# Substitutions in an antibody Fv designed against a reductase C-terminal domain-containing protein

The target was a reductase C-terminal domain-containing protein from Verrucomicrobiota.

Target sequence: MPYFWTEMFDLRLEFVGDFSLRPTRVALQGTYARKKFVARYYQGDRLRALLLSQAAPREVEAAKAELRTALGK

Starting Fv, numbered sequentially along each chain: VH: EVQLEESGPELVRPGTSVKISCKASGYTFAAKPMGWVKQRPGHGFEWIGDIVPESGKTTNNEKFRGKAILTADTSSSTAYMQLSSLTSEDSAVYFCARLGIAGMGLDYWGQGTSVTVSS VL: DIVLTQAAFSNPVTLGASASISCRSSKSLDSKDGPTDFYWYLQKPGQSPQLLIYQADERYSGAPDRFSGSGSGTDFTLRISRVEAEDVGVYYCAQDRYDPLTFGGGTKLEIK

Predicted structure:
Amino acid sequence: MPYFWTEMFDLRLEFVGDFSLRPTRVALQGTYARKKFVARYYQGDRLRALLLSQAAPREVEAAKAELRTALGK
Amino acid sequence: EVQLEESGPELVRPGTSVKISCKASGYTFAAKPMGWVKQRPGHGFEWIGDIVPESGKTTNNEKFRGKAILTADTSSSTAYMQLSSLTSEDSAVYFCARLGIAGMGLDYWGQGTSVTVSS
Amino acid sequence: DIVLTQAAFSNPVTLGASASISCRSSKSLDSKDGPTDFYWYLQKPGQSPQLLIYQADERYSGAPDRFSGSGSGTDFTLRISRVEAEDVGVYYCAQDRYDPLTFGGGTKLEIK
Repeated sequence: MPYFWTEMFDLRLEFVGDFSLRPTRVALQGTYARKKFVARYYQGDRLRALLLSQAAPREVEAAKAELRTALGK
Repeated sequence: EVQLEESGPELVRPGTSVKISCKASGYTFAAKPMGWVKQRPGHGFEWIGDIVPESGKTTNNEKFRGKAILTADTSSSTAYMQLSSLTSEDSAVYFCARLGIAGMGLDYWGQGTSVTVSS
Repeated sequence: DIVLTQAAFSNPVTLGASASISCRSSKSLDSKDGPTDFYWYLQKPGQSPQLLIYQADERYSGAPDRFSGSGSGTDFTLRISRVEAEDVGVYYCAQDRYDPLTFGGGTKLEIK
């Protein structure tokens, strides 16, 4: 499962899954700015990737588990 | 609707073990961490740890190392906490609580399981 | 561990009045450009806790809009406008900025 992280404008961003696919829907949990958020990228009803801002390590592990479950475990 | 249903009250003897269950419904159990919290009069709430059910990976409060073991069974959507070597200090109400991500915190709680260790 | 200190009782309030509940942290919970990881929970008599406020000032879904959170650093406040009888219970602050997650001792809201 693809995973990488970067820092942009003092935000730690973590990317889980395949961002090369063009999504049909993006769902935002939380609010942008100084707060945590998770963006979920879908193709149809299928979750394909998650973007996390300012995430704790266990939140990243949860995001990975969510994607593995969606991809056919 | 998210629901967390814990197992019933336990009356146990010192030195024994007890296993508490938390059955989840209304969401994808495997994908969300499940936390455990202890409540005693005079000590407030103490966080014990949490588990990601899909991977079995835990985050644990060092104070409960060797006391509490967290497990999960994704096929039954049930999280477990085993408490060992029970003493009167373990008499408490124990909650399971789901951990939300994006800084949400403990957003759904079970009804609590009372454990009484009779000395 | 981070100690969160709360008074055990609020000043008793009249129904419809405003109340404030304070929480003091033993260490600053500020992140220069990040979230505070600070929470307020309510435990009504005979019930499980319920989340009211997360990230210091965000209302959780379903929390009445008369609840608001504020503060930074070591000092945090929960404000309740127009107190109702159903608001009776114990209010706990919590932090997850530093491991382990810790809770305050709780403040009981009393109605005159």

All structures and outcomes were computed predictions, and nothing was measured in a laboratory.

## Heavy-chain and light-chain loops

In round 1, heavy A31G/A102P was predicted to reduce binding greatly relative to the starting design. Heavy A31 in CDR-H1 had rested against target E66. Heavy A102 in CDR-H3 had touched target Q29 and F37 and made a backbone hydrogen bond to E59. Proline lacks a backbone NH and might have broken that bond, but the variant could not be placed reliably, and the two effects were inseparable.

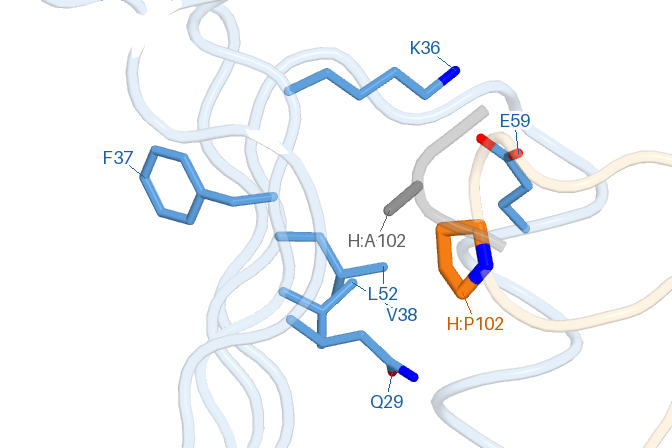
Heavy A102P near target Q29, F37 and E59, with the old side chain gray, the new one orange and target residues blue. Each close-up shows one of several predicted models, with close polar atoms joined by dashes; some don't hold up in repeat predictions, and the text doesn't count them.

Round 2, light D37H/E58R, was a large predicted regression. Light D37 in CDR-L1 had formed a salt bridge with target K36, while light E58 in CDR-L2 only grazed target T31. The variant's position was uncertain. Losing two acids beside a basic target loop was a plausible cause.

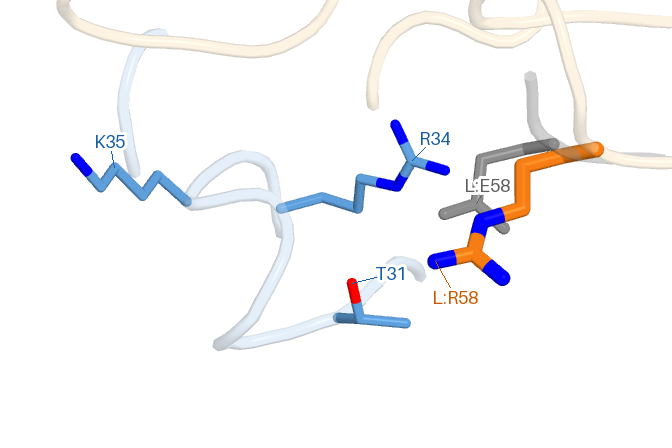
Light E58R near target T31, R34 and K35.

In round 3, heavy K32H was modelled as a far weaker binder than the starting design. The lysine lay near target R40, so removing a like charge might have seemed helpful. Yet no dependable complex emerged with histidine, and the contacts did not explain why.

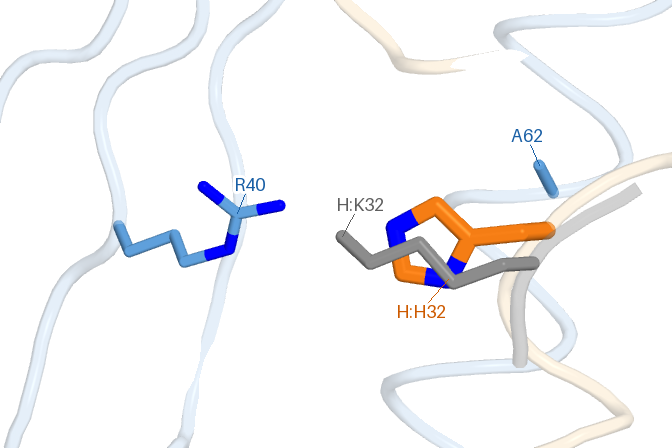
Heavy K32H near target R40 and A62.

Round 4 introduced heavy K57N/light K32P, which was expected to fall far behind the starting design. Heavy K57 in CDR-H2 had lain against target E61 in a salt bridge that the shorter, neutral asparagine could not reproduce. Light K32 had no consistent target contact, although proline could have reshaped CDR-L1. The binding mode was unresolved, and either substitution might have been responsible.

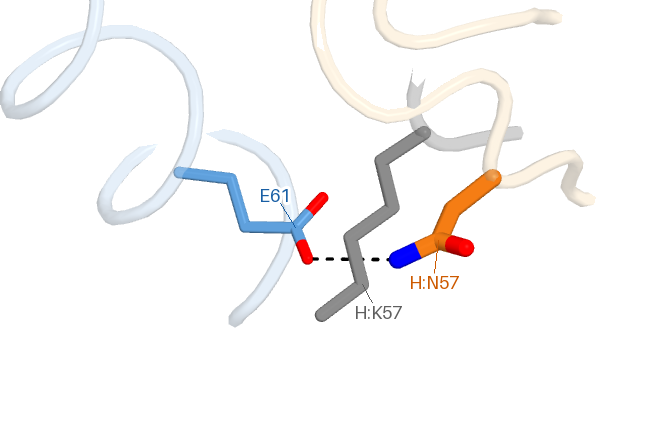
Heavy K57N beside target E61.

## Heavy-chain contacts with the target's strands and helix

In round 5, heavy I101V was predicted to bind much worse than the starting design. The CDR-H3 isoleucine had fitted against target V38 and E59, with a backbone hydrogen bond to Q29. With valine, the Fv found no well-defined position, suggesting that even one carbon less left this space underfilled.

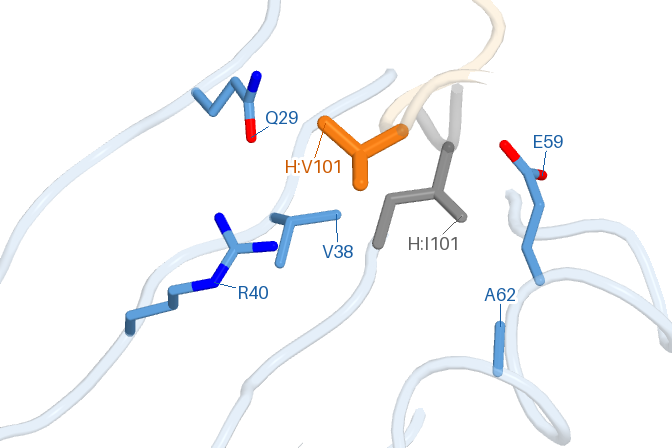
Heavy I101V among target Q29, V38 and E59.

In round 6, the computed effect of heavy D50E was strongly negative. The CDR-H2 aspartate had formed a salt bridge with target R58, and the variant's contacts could not be assigned. Because glutamate kept the charge, its extra length was the likely problem.

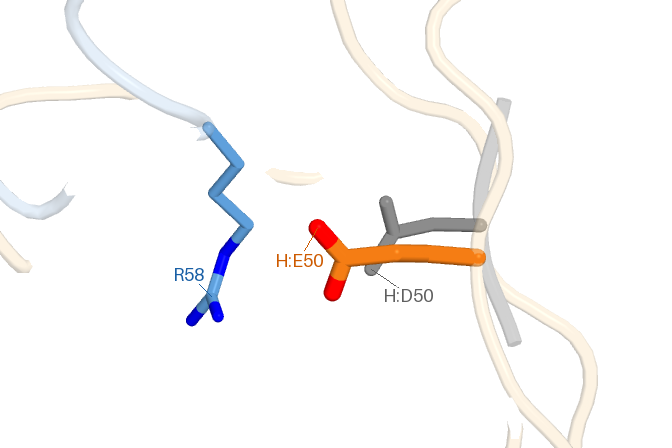
Heavy D50E beside target R58.

## CDR-H1 and other loops of the paratope

Round 7 tested heavy A31G alone, and predicted binding fell sharply, with no settled binding mode. Glycine removed the methyl group that had met target E66 and may also have loosened the loop. This substitution was sufficient for a loss like that in round 1, leaving the effect of heavy A102P unknown.

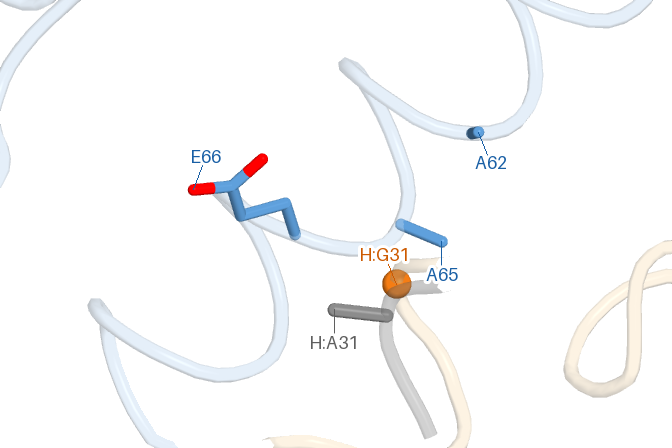
Heavy A31G near target A62, A65 and E66.

Round 8, heavy T28Y/light E58Y, registered as a predicted regression, though a less severe one. The original residues had only brushed target T69 and T31, respectively. The tyrosines gave no trustworthy new contacts, and the slight old ones did not account for the loss. The starting design remained the best design so far.

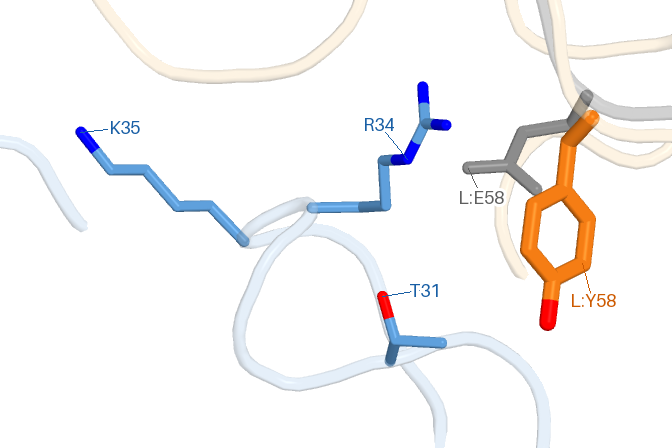
Light E58Y near target T31, R34 and K35.

In round 9, heavy A31V/L99F was modelled as a stronger binder than the best design so far. Heavy V31 reached target A65 as well as E66, and heavy F99 in CDR-H3 lay against target R58, as leucine had. Valine offered more nonpolar surface, and an aromatic ring can stack on arginine, but neither substitution could be credited alone.

Nearby, heavy P33 gained contact with target R58, and heavy K32 was no longer close to target R40. Heavy I101 lost its contact with target E59 and exchanged its hydrogen bond to Q29 for packing. Both substitutions were carried forward.

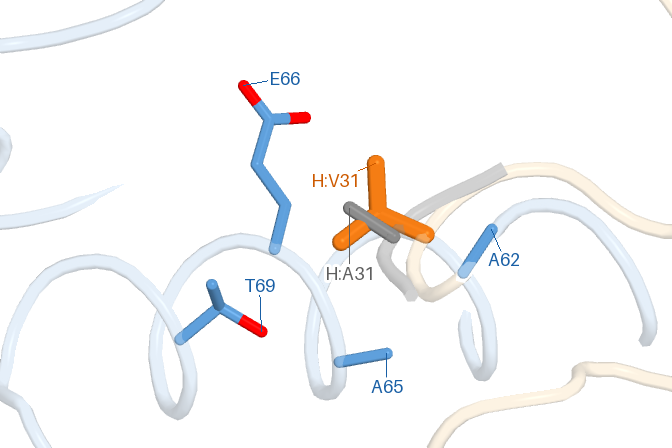
Heavy A31V near target A62, A65, E66 and T69.

## CDR-H2 and CDR-L1

Round 10 added heavy E54W/light D37Y, which was expected to come out far behind the best design so far. Heavy E54 had touched target A65 and R68 and formed a salt bridge with the latter. Light D37 made only marginal contact with target K36 in this background. The variant could not be positioned with confidence. Bulky neutral rings probably suited these basic partners poorly, though their separate effects were unknown.

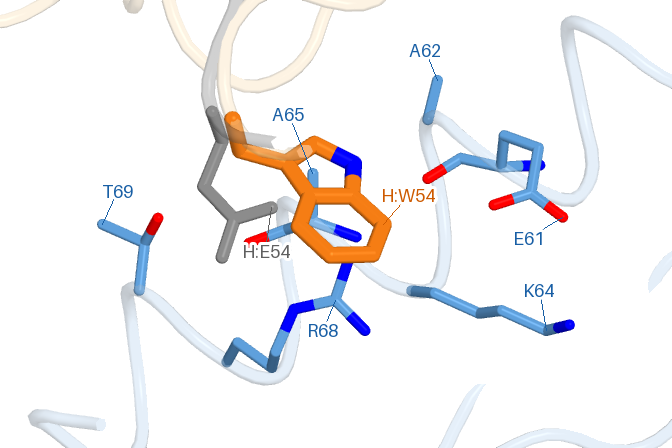
Heavy E54W laid onto the earlier design's pose, near target E61, A65 and R68.

In round 11, light P35Q was predicted to bind much worse than the best design so far. Proline had touched target K36 and Q54, whereas glutamine kept only Q54. Light D33 gained packing and a hydrogen bond with target Q54, but these did not compensate. The rigid proline may have held CDR-L1 against target K36.

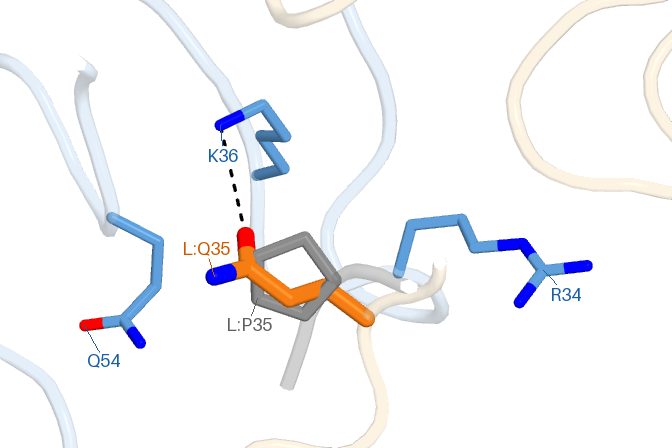
Light P35Q near target R34, K36 and Q54.

Round 12 repeated heavy D50E in the new background, and its computed effect was again strongly negative. Glutamate retained both the packing and the salt bridge with target R58, but heavy A102 lost its backbone hydrogen bond to target E59. The longer acid may have shifted the interface enough to disturb CDR-H3, consistent with round 6.

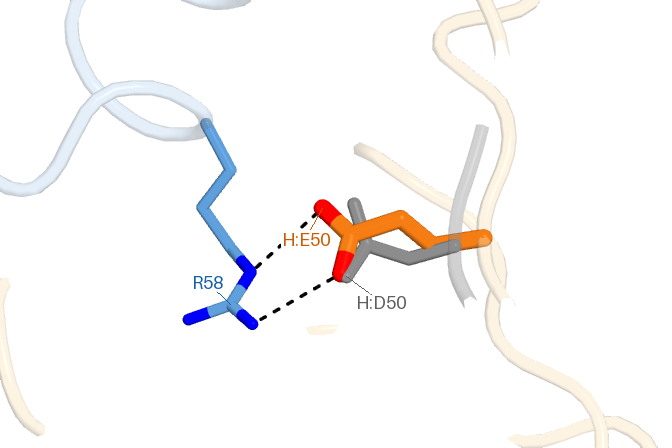
Heavy D50E beside target R58.

## CDR-H1 and CDR-H3

In round 13, heavy V31W greatly reduced predicted binding. Tryptophan kept valine's contacts with target A65 and E66, and also reached T69, to which it made a hydrogen bond. Added contacts therefore did not ensure a better design. The large ring may have fitted awkwardly against the helix.

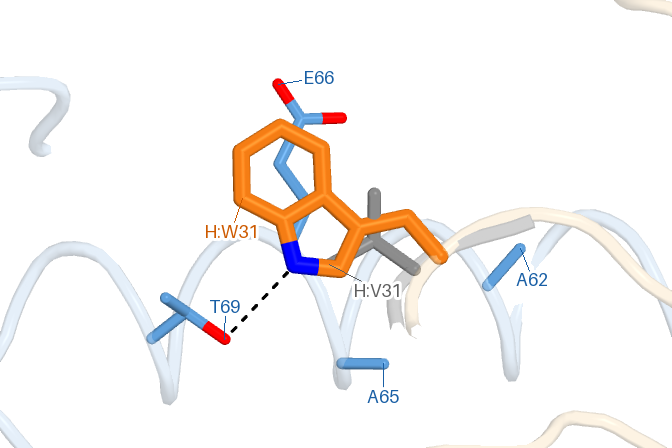
Heavy V31W near target A65, E66 and T69.

Round 14, heavy V31S, was a large predicted regression from the best design so far. Serine still touched target A65 and E66, so the contacts alone did not explain the loss. Together with the glycine and tryptophan results, it suggested that this position needed a compact, nonpolar side chain.

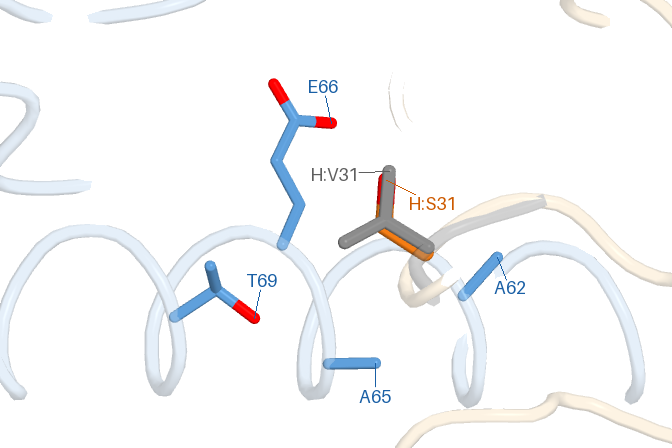
Heavy V31S near target A62, A65 and E66.

In round 15, heavy G100E was modelled as a stronger binder than the best design so far. Glycine had scarcely reached target E59, whereas glutamate formed a hydrogen bond with target Q29. Heavy I101 lost its packing with target Q29 but recovered E59, and light D33 came against target R34. The new polar contact, perhaps with a less flexible CDR-H3, plausibly explained the gain, and the substitution was kept.

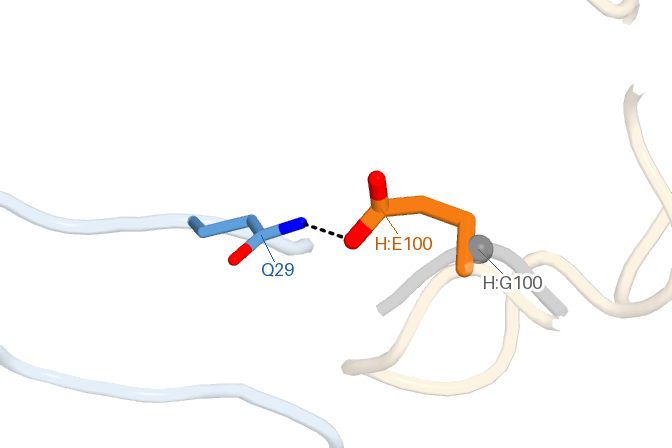
Heavy G100E beside target Q29.

## The interface as a whole

The best design overall carried heavy A31V/L99F/G100E. It had a confidently modelled interface and was predicted to bind far better than the starting design.

Final Fv: VH: EVQLEESGPELVRPGTSVKISCKASGYTFAVKPMGWVKQRPGHGFEWIGDIVPESGKTTNNEKFRGKAILTADTSSSTAYMQLSSLTSEDSAVYFCARFEIAGMGLDYWGQGTSVTVSS VL: DIVLTQAAFSNPVTLGASASISCRSSKSLDSKDGPTDFYWYLQKPGQSPQLLIYQADERYSGAPDRFSGSGSGTDFTLRISRVEAEDVGVYYCAQDRYDPLTFGGGTKLEIK

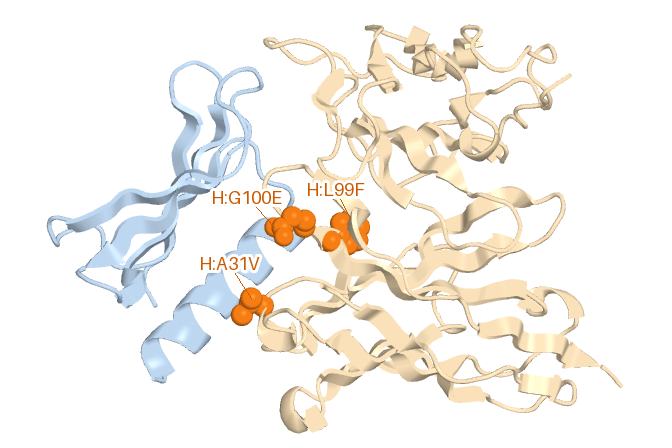
The whole final complex, with the target pale blue, the binder pale orange and side chains that differ from the start shown as orange spheres.

Along the target helix, the predictions favored a compact nonpolar residue at heavy 31 against A65 and E66, with complementary charges at heavy E54 for target R68 and heavy K57 for target E61. Target R58 was held by salt bridges from heavy D50 and light D96, and flanked by heavy P33 and F99. The short acid at heavy 50 was preferred in both backgrounds.

In CDR-H3, they favored glutamate at heavy 100 to hydrogen-bond with target Q29, and isoleucine at heavy 101 against target V38 and E59. The small heavy A102 and G103 made backbone hydrogen bonds to target E59.

In the final model, light D57, D33 and D37 paired with target R34, K35 and K36, respectively, and light K32 paired with target D10. None of these was substituted alone, so their individual importance remained uncertain.

The predictions disfavored glycine, serine or tryptophan at heavy 31, histidine at heavy 32, glutamate at heavy 50, valine at heavy 101 and glutamine at light 35. Every paired substitution that removed a salt-bridging side chain also fared poorly. Overall, they favored preserving the charge pairs and matching side-chain size closely to the available space.